# Interface edits in a minibinder against Paenibacillus LexA

The target is the SOS-response repressor and protease LexA from Paenibacillus, possibly a single domain of it.

Target sequence: MTLESIFGKVVKSIRINKNITQAQLAAESTLERTYISELENGKYQPTLTSLFDIARGLGIKPSDLVKLVELEFENQSNR

Starting binder: MISEEELRRLGREAAEEVARRRGRPVERLMEPVEEVLGAIARGRPLHGSAPRIAELARNGTPEQLKELFEEMLEEDLESAEEEEAAAQ

Here is the predicted structure of the unmutated complex.
Amino acid sequence: MTLESIFGKVVKSIRINKNITQAQLAAESTLERTYISELENGKYQPTLTSLFDIARGLGIKPSDLVKLVELEFENQSNR
Amino acid sequence: MISEEELRRLGREAAEEVARRRGRPVERLMEPVEEVLGAIARGRPLHGSAPRIAELARNGTPEQLKELFEEMLEEDLESAEEEEAAAQ
């Protein structure tokens, strides 16, 4: 999987576990809902600013979001 | 240069095509179209497909714009359908 896809899957997993809709995440992040959808589908890499905004919307630290992405990336590299 | 009004027309045409292919109401597919056009019109930070649509409005063709709208709409609809399936 690409890094974009890993990031998208991690964001979606956290959002669903917290029972947050894409629209709610978009509102809390001050990002467009369509952009959230595109990121979750792995279409684009986030900007650094978008990454921080998304972490805020999810209620987690940006460092924790990046750590989860790193862990998933390492999992796929060990296969 | 493709005007905002022509962008909306091309977005609607793309929505109509995707709606026909996927068996969905056109109105459902107009939501993401209007959101992207609104973001472009407001000059807010543009991310994802919105800046690509804005760039093609300046230097692309109507055909390229329609294709990009269709791609955006197909992917957005796939995301929504995946979530519906997971929720039962």

All structures and binding effects described here are computed predictions, not experimental observations.

(1) E35T/S49E is made in the starting binder, the initial parent. Binder Glu35 hydrogen-bonds to the backbone of target Arg33 and Thr34, and binder Ser49 to target Glu38 and Tyr44. The pair is predicted to weaken binding greatly and is discarded. No reliable complex emerges. Threonine may be too short to reach the backbone, while Glu49 would face another acid.

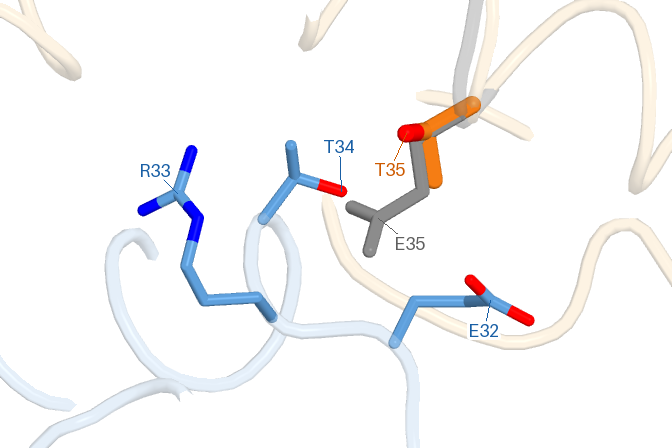
E35T laid onto the parent's pose, with the old side chain gray, the new one orange and target Glu32, Arg33 and Thr34 blue. Throughout, dashed lines are the polar contacts of just the one model drawn; the text counts only contacts that most of the models share.

(2) A39M enlarges a binder helix 2 residue that grazes target Glu32. We would expect weaker binding than the parent's, so Ala39 stays. The variant cannot be placed with confidence; there may be too little room for methionine.

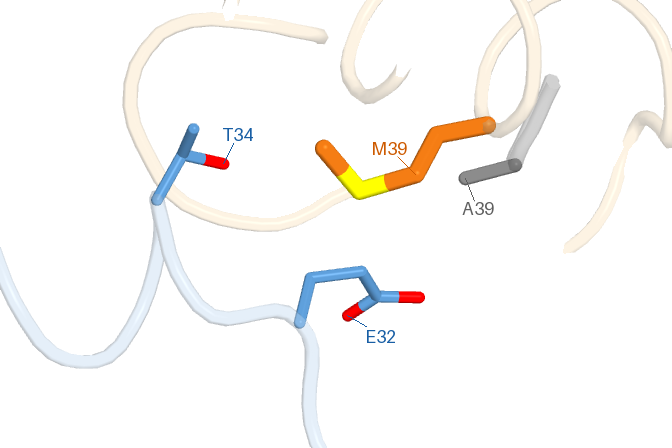
A39M beside target Glu32 and Thr34.

(3) E75I replaces a binder helix 4 glutamate that forms a salt bridge with target Lys43. The modelled binder now binds more readily, and this variant becomes the parent. Ile75 lies against target Asn41 and Lys43, suggesting that nonpolar packing is worth more here than the charge pair. Elsewhere, binder Met72 meets target Thr34, while binder Arg42 loses its bridge to target Glu32.

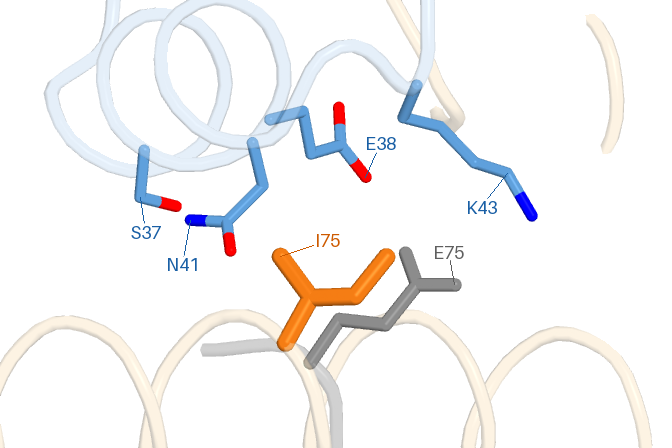
E75I among target Ser37, Glu38, Asn41 and Lys43.

(4) G48R adds a side chain to a binder loop glycine lying just within reach of target Tyr35, Glu38 and Tyr44. If it is introduced, the predicted result is severe impairment, so the parent stands. No dependable arrangement is found. The loop may need glycine's small size or backbone freedom.

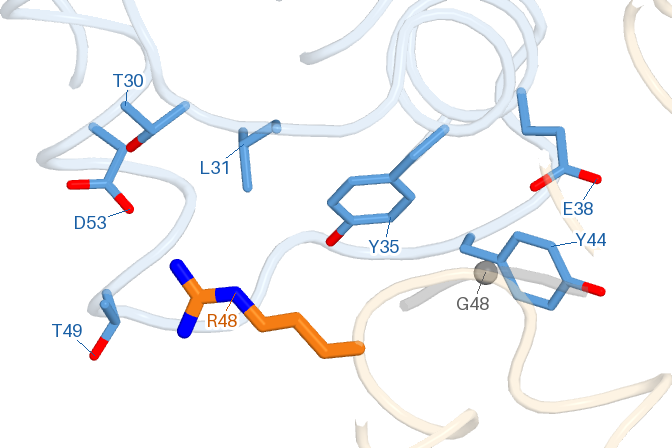
G48R laid onto the parent's pose, near target Tyr35, Glu38 and Tyr44.

(5) P32A/S79D alters binder Pro32, which brushes target Arg33 and Thr34, and binder Ser79, which hydrogen-bonds to target Gln22. According to the prediction, the binder holds the target less well, and both edits are dropped. Asp79 adds hydrogen bonds to target Ser37 and Asn41 but sits near target Glu40, and binder Asp76 loses its bond to Ser37. Repulsion may outweigh the new bonds, though losing proline could also matter.

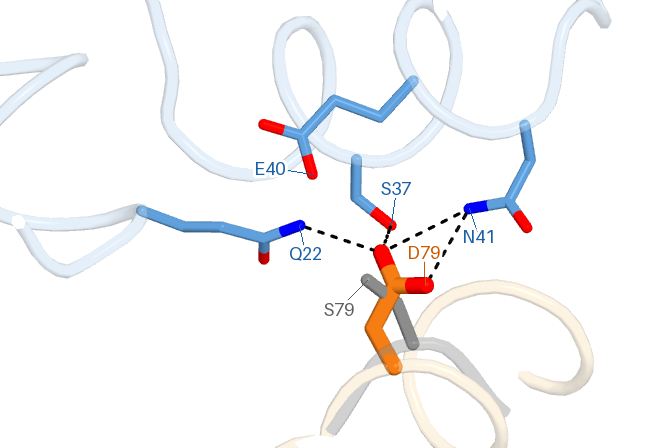
S79D with target Gln22, Ser37, Glu40 and Asn41.

(6) E82D shortens the binder acid that pairs with target Lys12. Predicted binding is essentially unchanged, and the parent is retained. Asp82 hardly reaches the lysine, which suggests that this salt bridge contributes little.

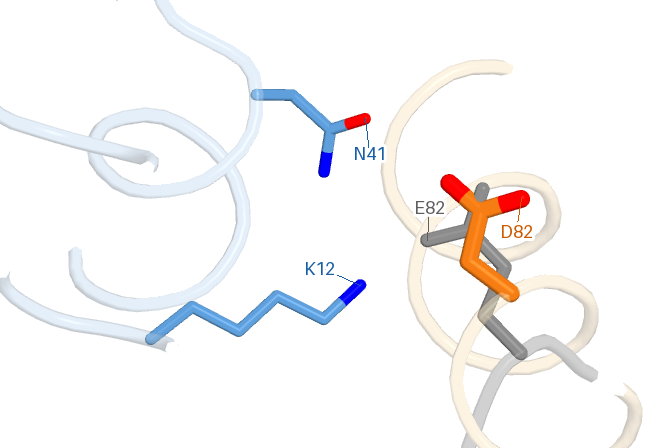
E82D with target Lys12 and Asn41.

(7) A39Q/G48K enlarges binder Ala39, which rests against target Glu32, and binder Gly48, which skims target Tyr35, Glu38 and Tyr44. We would expect far weaker binding than the parent's, and neither edit is kept. The binder's placement is uncertain, but the result agrees with variants 2 and 4 in suggesting that both sites need small residues.

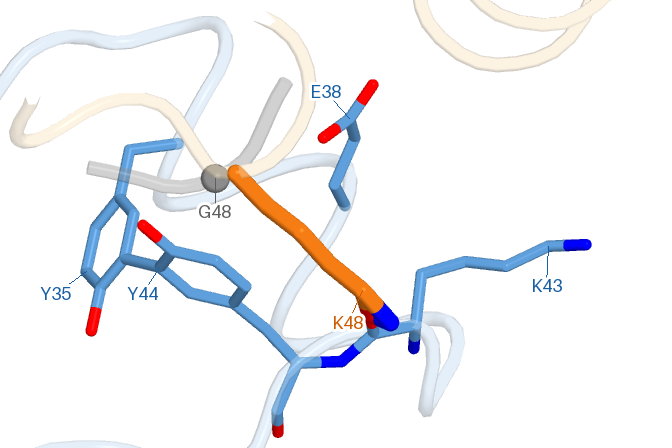
G48K near target Tyr35, Glu38, Lys43 and Tyr44.

(8) E35A/E71V removes two binder acids: Glu35, bonded to the backbone of target Arg33 and Thr34, and Glu71, paired with target Lys43. The binder is now predicted to bind far less readily, and the variant is set aside. No trustworthy complex results. Glu35 plausibly caps exposed amides at the start of a target helix, which alanine cannot do, but the effects of the two edits are not separable.

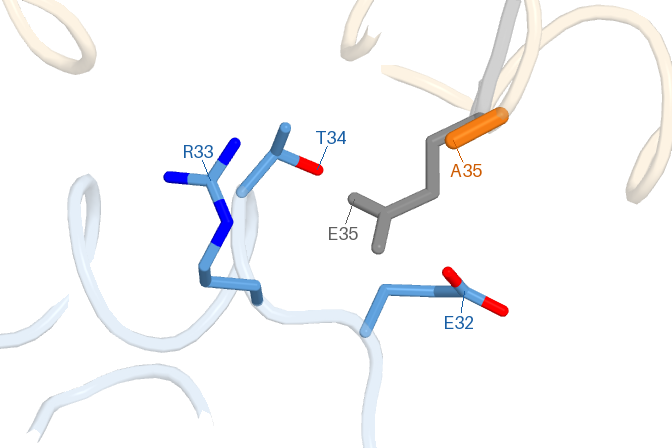
E35A beside target Glu32, Arg33 and Thr34.

(9) S49R/R52I changes binder helix 3, where Ser49 hydrogen-bonds to target Glu38 and Tyr44, and Arg52 bonds to and leans on the same tyrosine. With these edits, the computed verdict is a large impairment, and the parent stands. The new contacts cannot be assigned. Arginine may crowd a site suited to a small hydroxyl, and isoleucine offers no side-chain hydrogen bond.

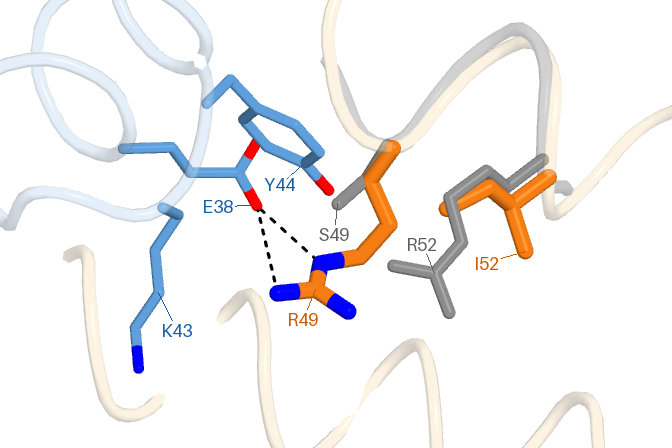
S49R/R52I near target Glu38, Lys43 and Tyr44.

(10) D76Y/E83D replaces binder Asp76, which pairs with target Arg33 and bonds to target Ser37, and binder Glu83, which pairs with target Arg15. The prediction makes the binder worse at holding the target, so the pair is dropped. Tyr76 lies against Arg33, Asp83 bridges to both arginines, and binder Arg52 loses its hydrogen bond to target Tyr44. These mixed changes do not clearly explain the result.

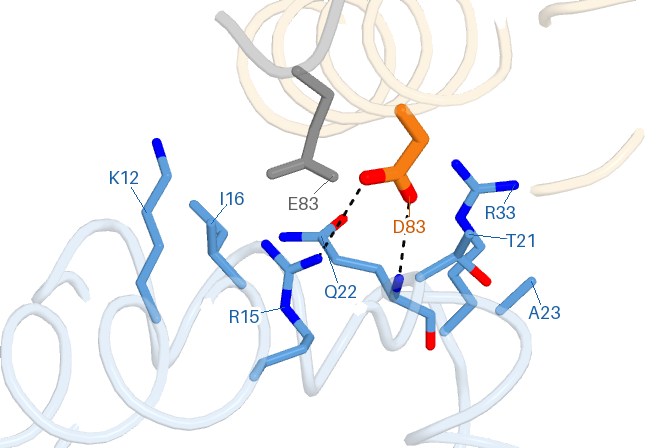
E83D with target Arg15, Thr21, Gln22 and Arg33.

(11) D76Y/A80V again replaces binder Asp76, the partner of target Arg33 and Ser37, along with binder Ala80, which has no steady target contact. The pair is predicted to strengthen binding and is carried forward. Tyr76 rests on Arg33 and Val80 grazes it, while binder Ile75 gains target Ser37 and Glu38, and binder Glu83 gains target Thr21. Helix 4 seems to seat more closely. Comparison with variant 10 suggests that Val80, the longer acid at 83, or both matter.

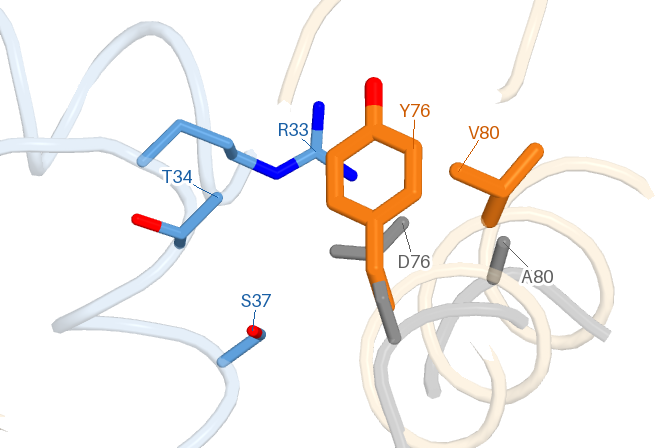
D76Y/A80V with target Arg33, Thr34 and Ser37.

(12) Y76R exchanges the binder ring lying on target Arg33 for a positive side chain. We would expect weaker binding than the parent's, so Tyr76 stays. Arg76 still contacts Arg33 and adds a hydrogen bond to target Thr34, but the adjacent positive charges probably cost more than that bond returns.

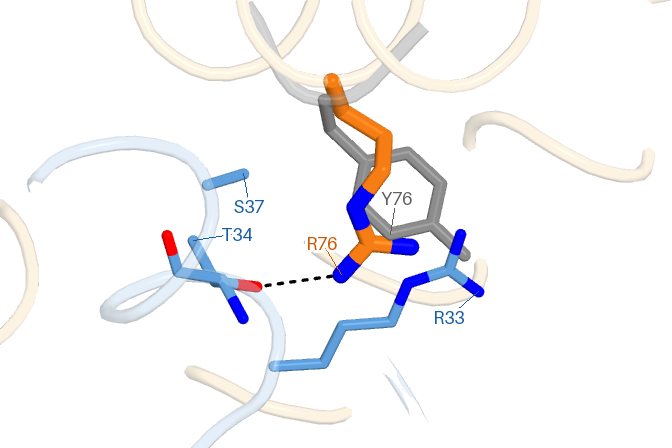
Y76R with target Arg33, Thr34 and Ser37.

(13) H47I/Y76W alters binder loop residue His47, which touches target Tyr35, and binder Tyr76, which touches target Arg33. The modelled binder now binds less readily, and the edits are discarded. Ile47 keeps the Tyr35 contact, whereas Trp76 settles on target Thr34 instead of Arg33. That shift may be responsible, although neither edit is tested alone.

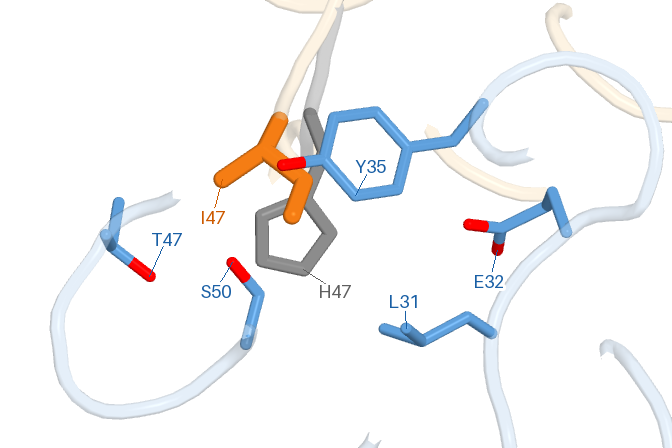
H47I near target Leu31, Tyr35, Thr47 and Ser50.

(14) H47S/E71R changes binder His47, against target Tyr35, and binder Glu71, paired with target Lys43. If both are introduced, predicted binding is severely impaired, and the parent is kept. The complex is too uncertain to interpret. Serine presumably covers less of the tyrosine, and Arg71 would face a like charge.

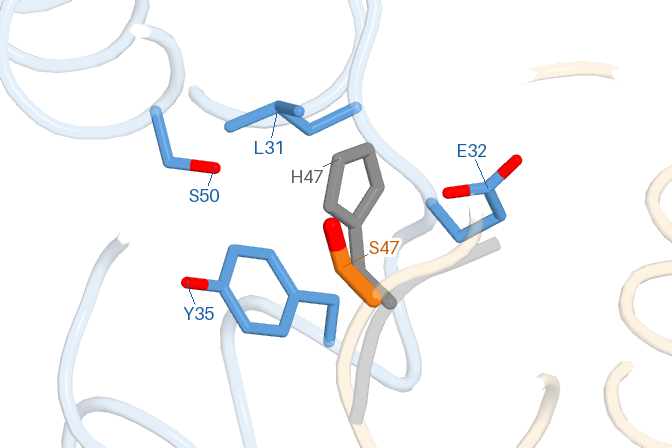
H47S near target Leu31, Glu32, Tyr35 and Ser50.

(15) M72Q/E82N replaces binder Met72, in marginal contact with target Glu38 and Lys43, and binder Glu82, paired with target Lys12. According to the prediction, the binder holds the target far less well, and neither edit is adopted. No reliable binding mode appears. Because variant 6 tolerates losing the Lys12 bridge, suspicion falls on the polar residue at 72, though removing the charge at 82 may contribute.

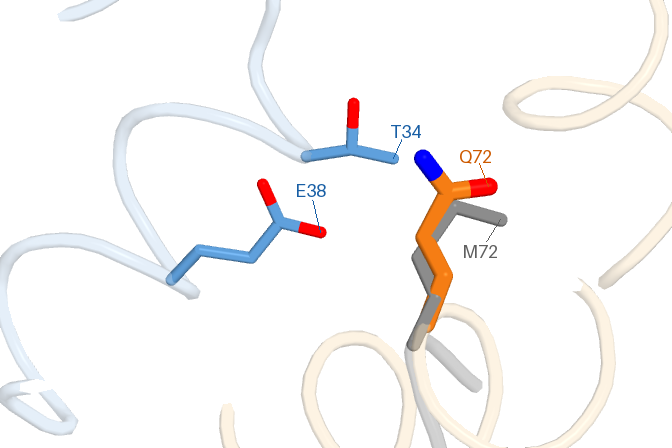
M72Q with target Thr34 and Glu38.

(16) V26L/H47Y alters binder Val26, which has no steady target contact, and binder His47, which rests on target Tyr35. The edits are predicted to strengthen binding, and the variant becomes the parent. Tyr47 spreads across target Leu31, Tyr35, Thr47 and Ser50. On binder helix 2, Val36 gains target Thr34, while Ala39 and Arg42 engage target Glu32. The larger ring is the likely cause, though Leu26, still without a steady contact, could act indirectly.

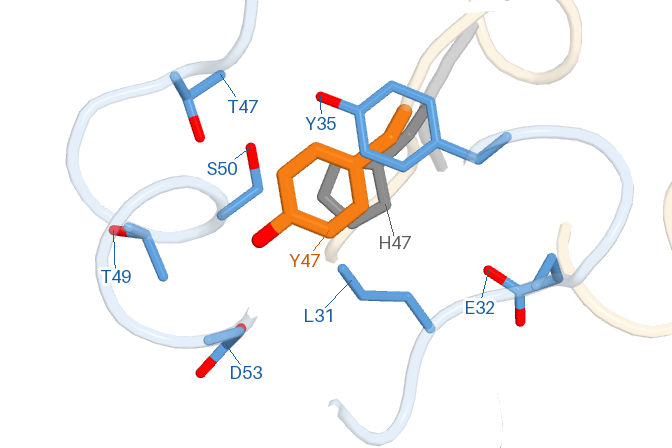
H47Y among target Leu31, Tyr35, Thr47 and Ser50.

(17) Y47H/I75V shrinks binder Tyr47, on the target patch around Tyr35, and binder Ile75, on target Ser37, Glu38, Asn41 and Lys43. We would expect much weaker binding, so the parent stands. His47 retains only Tyr35, Val75 no longer reaches Lys43, and binder Ala39 and Arg42 lose their hold on target Glu32. Reduced coverage at either or both edited sites probably accounts for the decline.

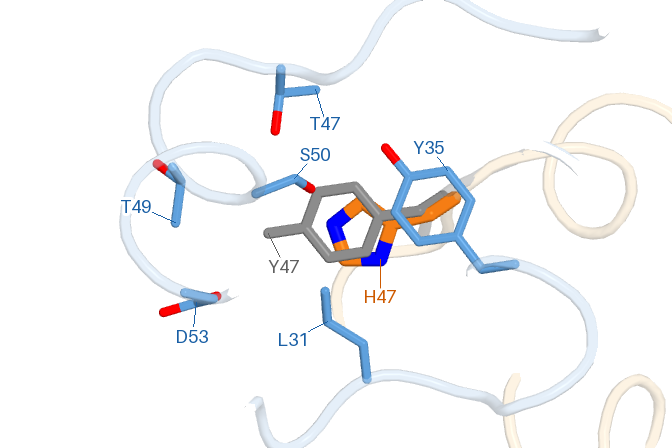
Y47H near target Leu31, Tyr35, Thr47 and Ser50.

(18) Y47I/I75Y swaps the same binder side chains between the target patches around Tyr35 and Asn41. The binder is now predicted to bind far less readily, and the swap is rejected. Ile47 touches only Tyr35, while Tyr75 keeps the isoleucine's partners and adds a backbone hydrogen bond to target Ser37. Binder Glu35 loses its bonds to the backbone of target Arg33 and Thr34, suggesting that the swap shifts the binder off this anchor.

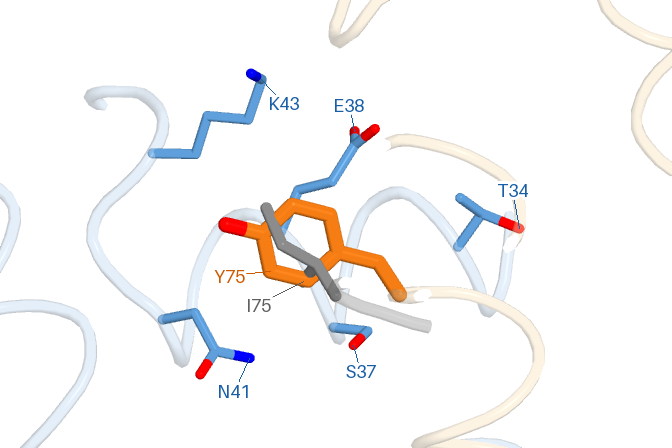
I75Y among target Ser37, Glu38, Asn41 and Lys43.

The best design is variant 16, which carries V26L/H47Y/E75I/D76Y/A80V. It is predicted to bind far better than the starting binder, with a confidently modelled interface.

Final binder: MISEEELRRLGREAAEEVARRRGRPLERLMEPVEEVLGAIARGRPLYGSAPRIAELARNGTPEQLKELFEEMLEIYLESVEEEEAAAQ

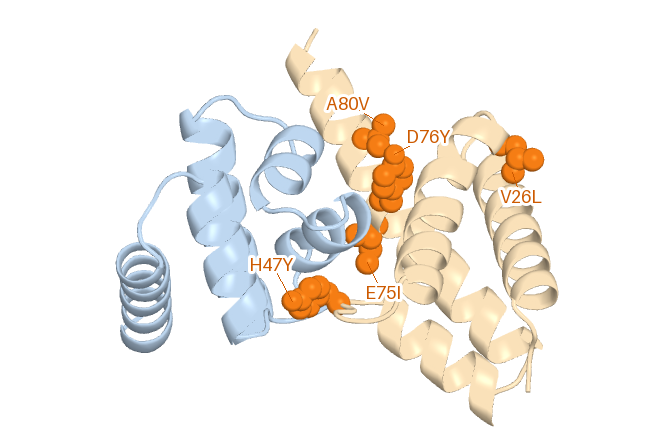
The final complex, with the target pale blue, the binder pale orange and side chains that differ from the start as orange spheres.

The predictions favor a binder that combines polar anchors with well-fitted packing. The apparent anchors are a glutamate at binder position 35, reaching the backbone of target Arg33 and Thr34, and a serine at 49, bonding to target Glu38 and Tyr44. Packing comes from a tyrosine at 47 over the target's Leu31 and Tyr35 patch, an isoleucine at 75 against target Asn41 and Lys43, and a tyrosine at 76 on target Arg33, accompanied by valine at 80. Around these, binder Arg42, Glu71 and Glu83 complement target Glu32, Lys43 and Arg15, respectively, while position 82 accepts either acid. Many of these preferences rest on paired edits and remain inferences.

The predictions disfavor long side chains at binder positions 39 and 48, smaller ones at 47, replacement of the anchors, and probably a polar residue at 72. They also argue against placing like charges beside target Arg33, Glu38, Glu40 or Lys43, even where the new side chain adds hydrogen bonds.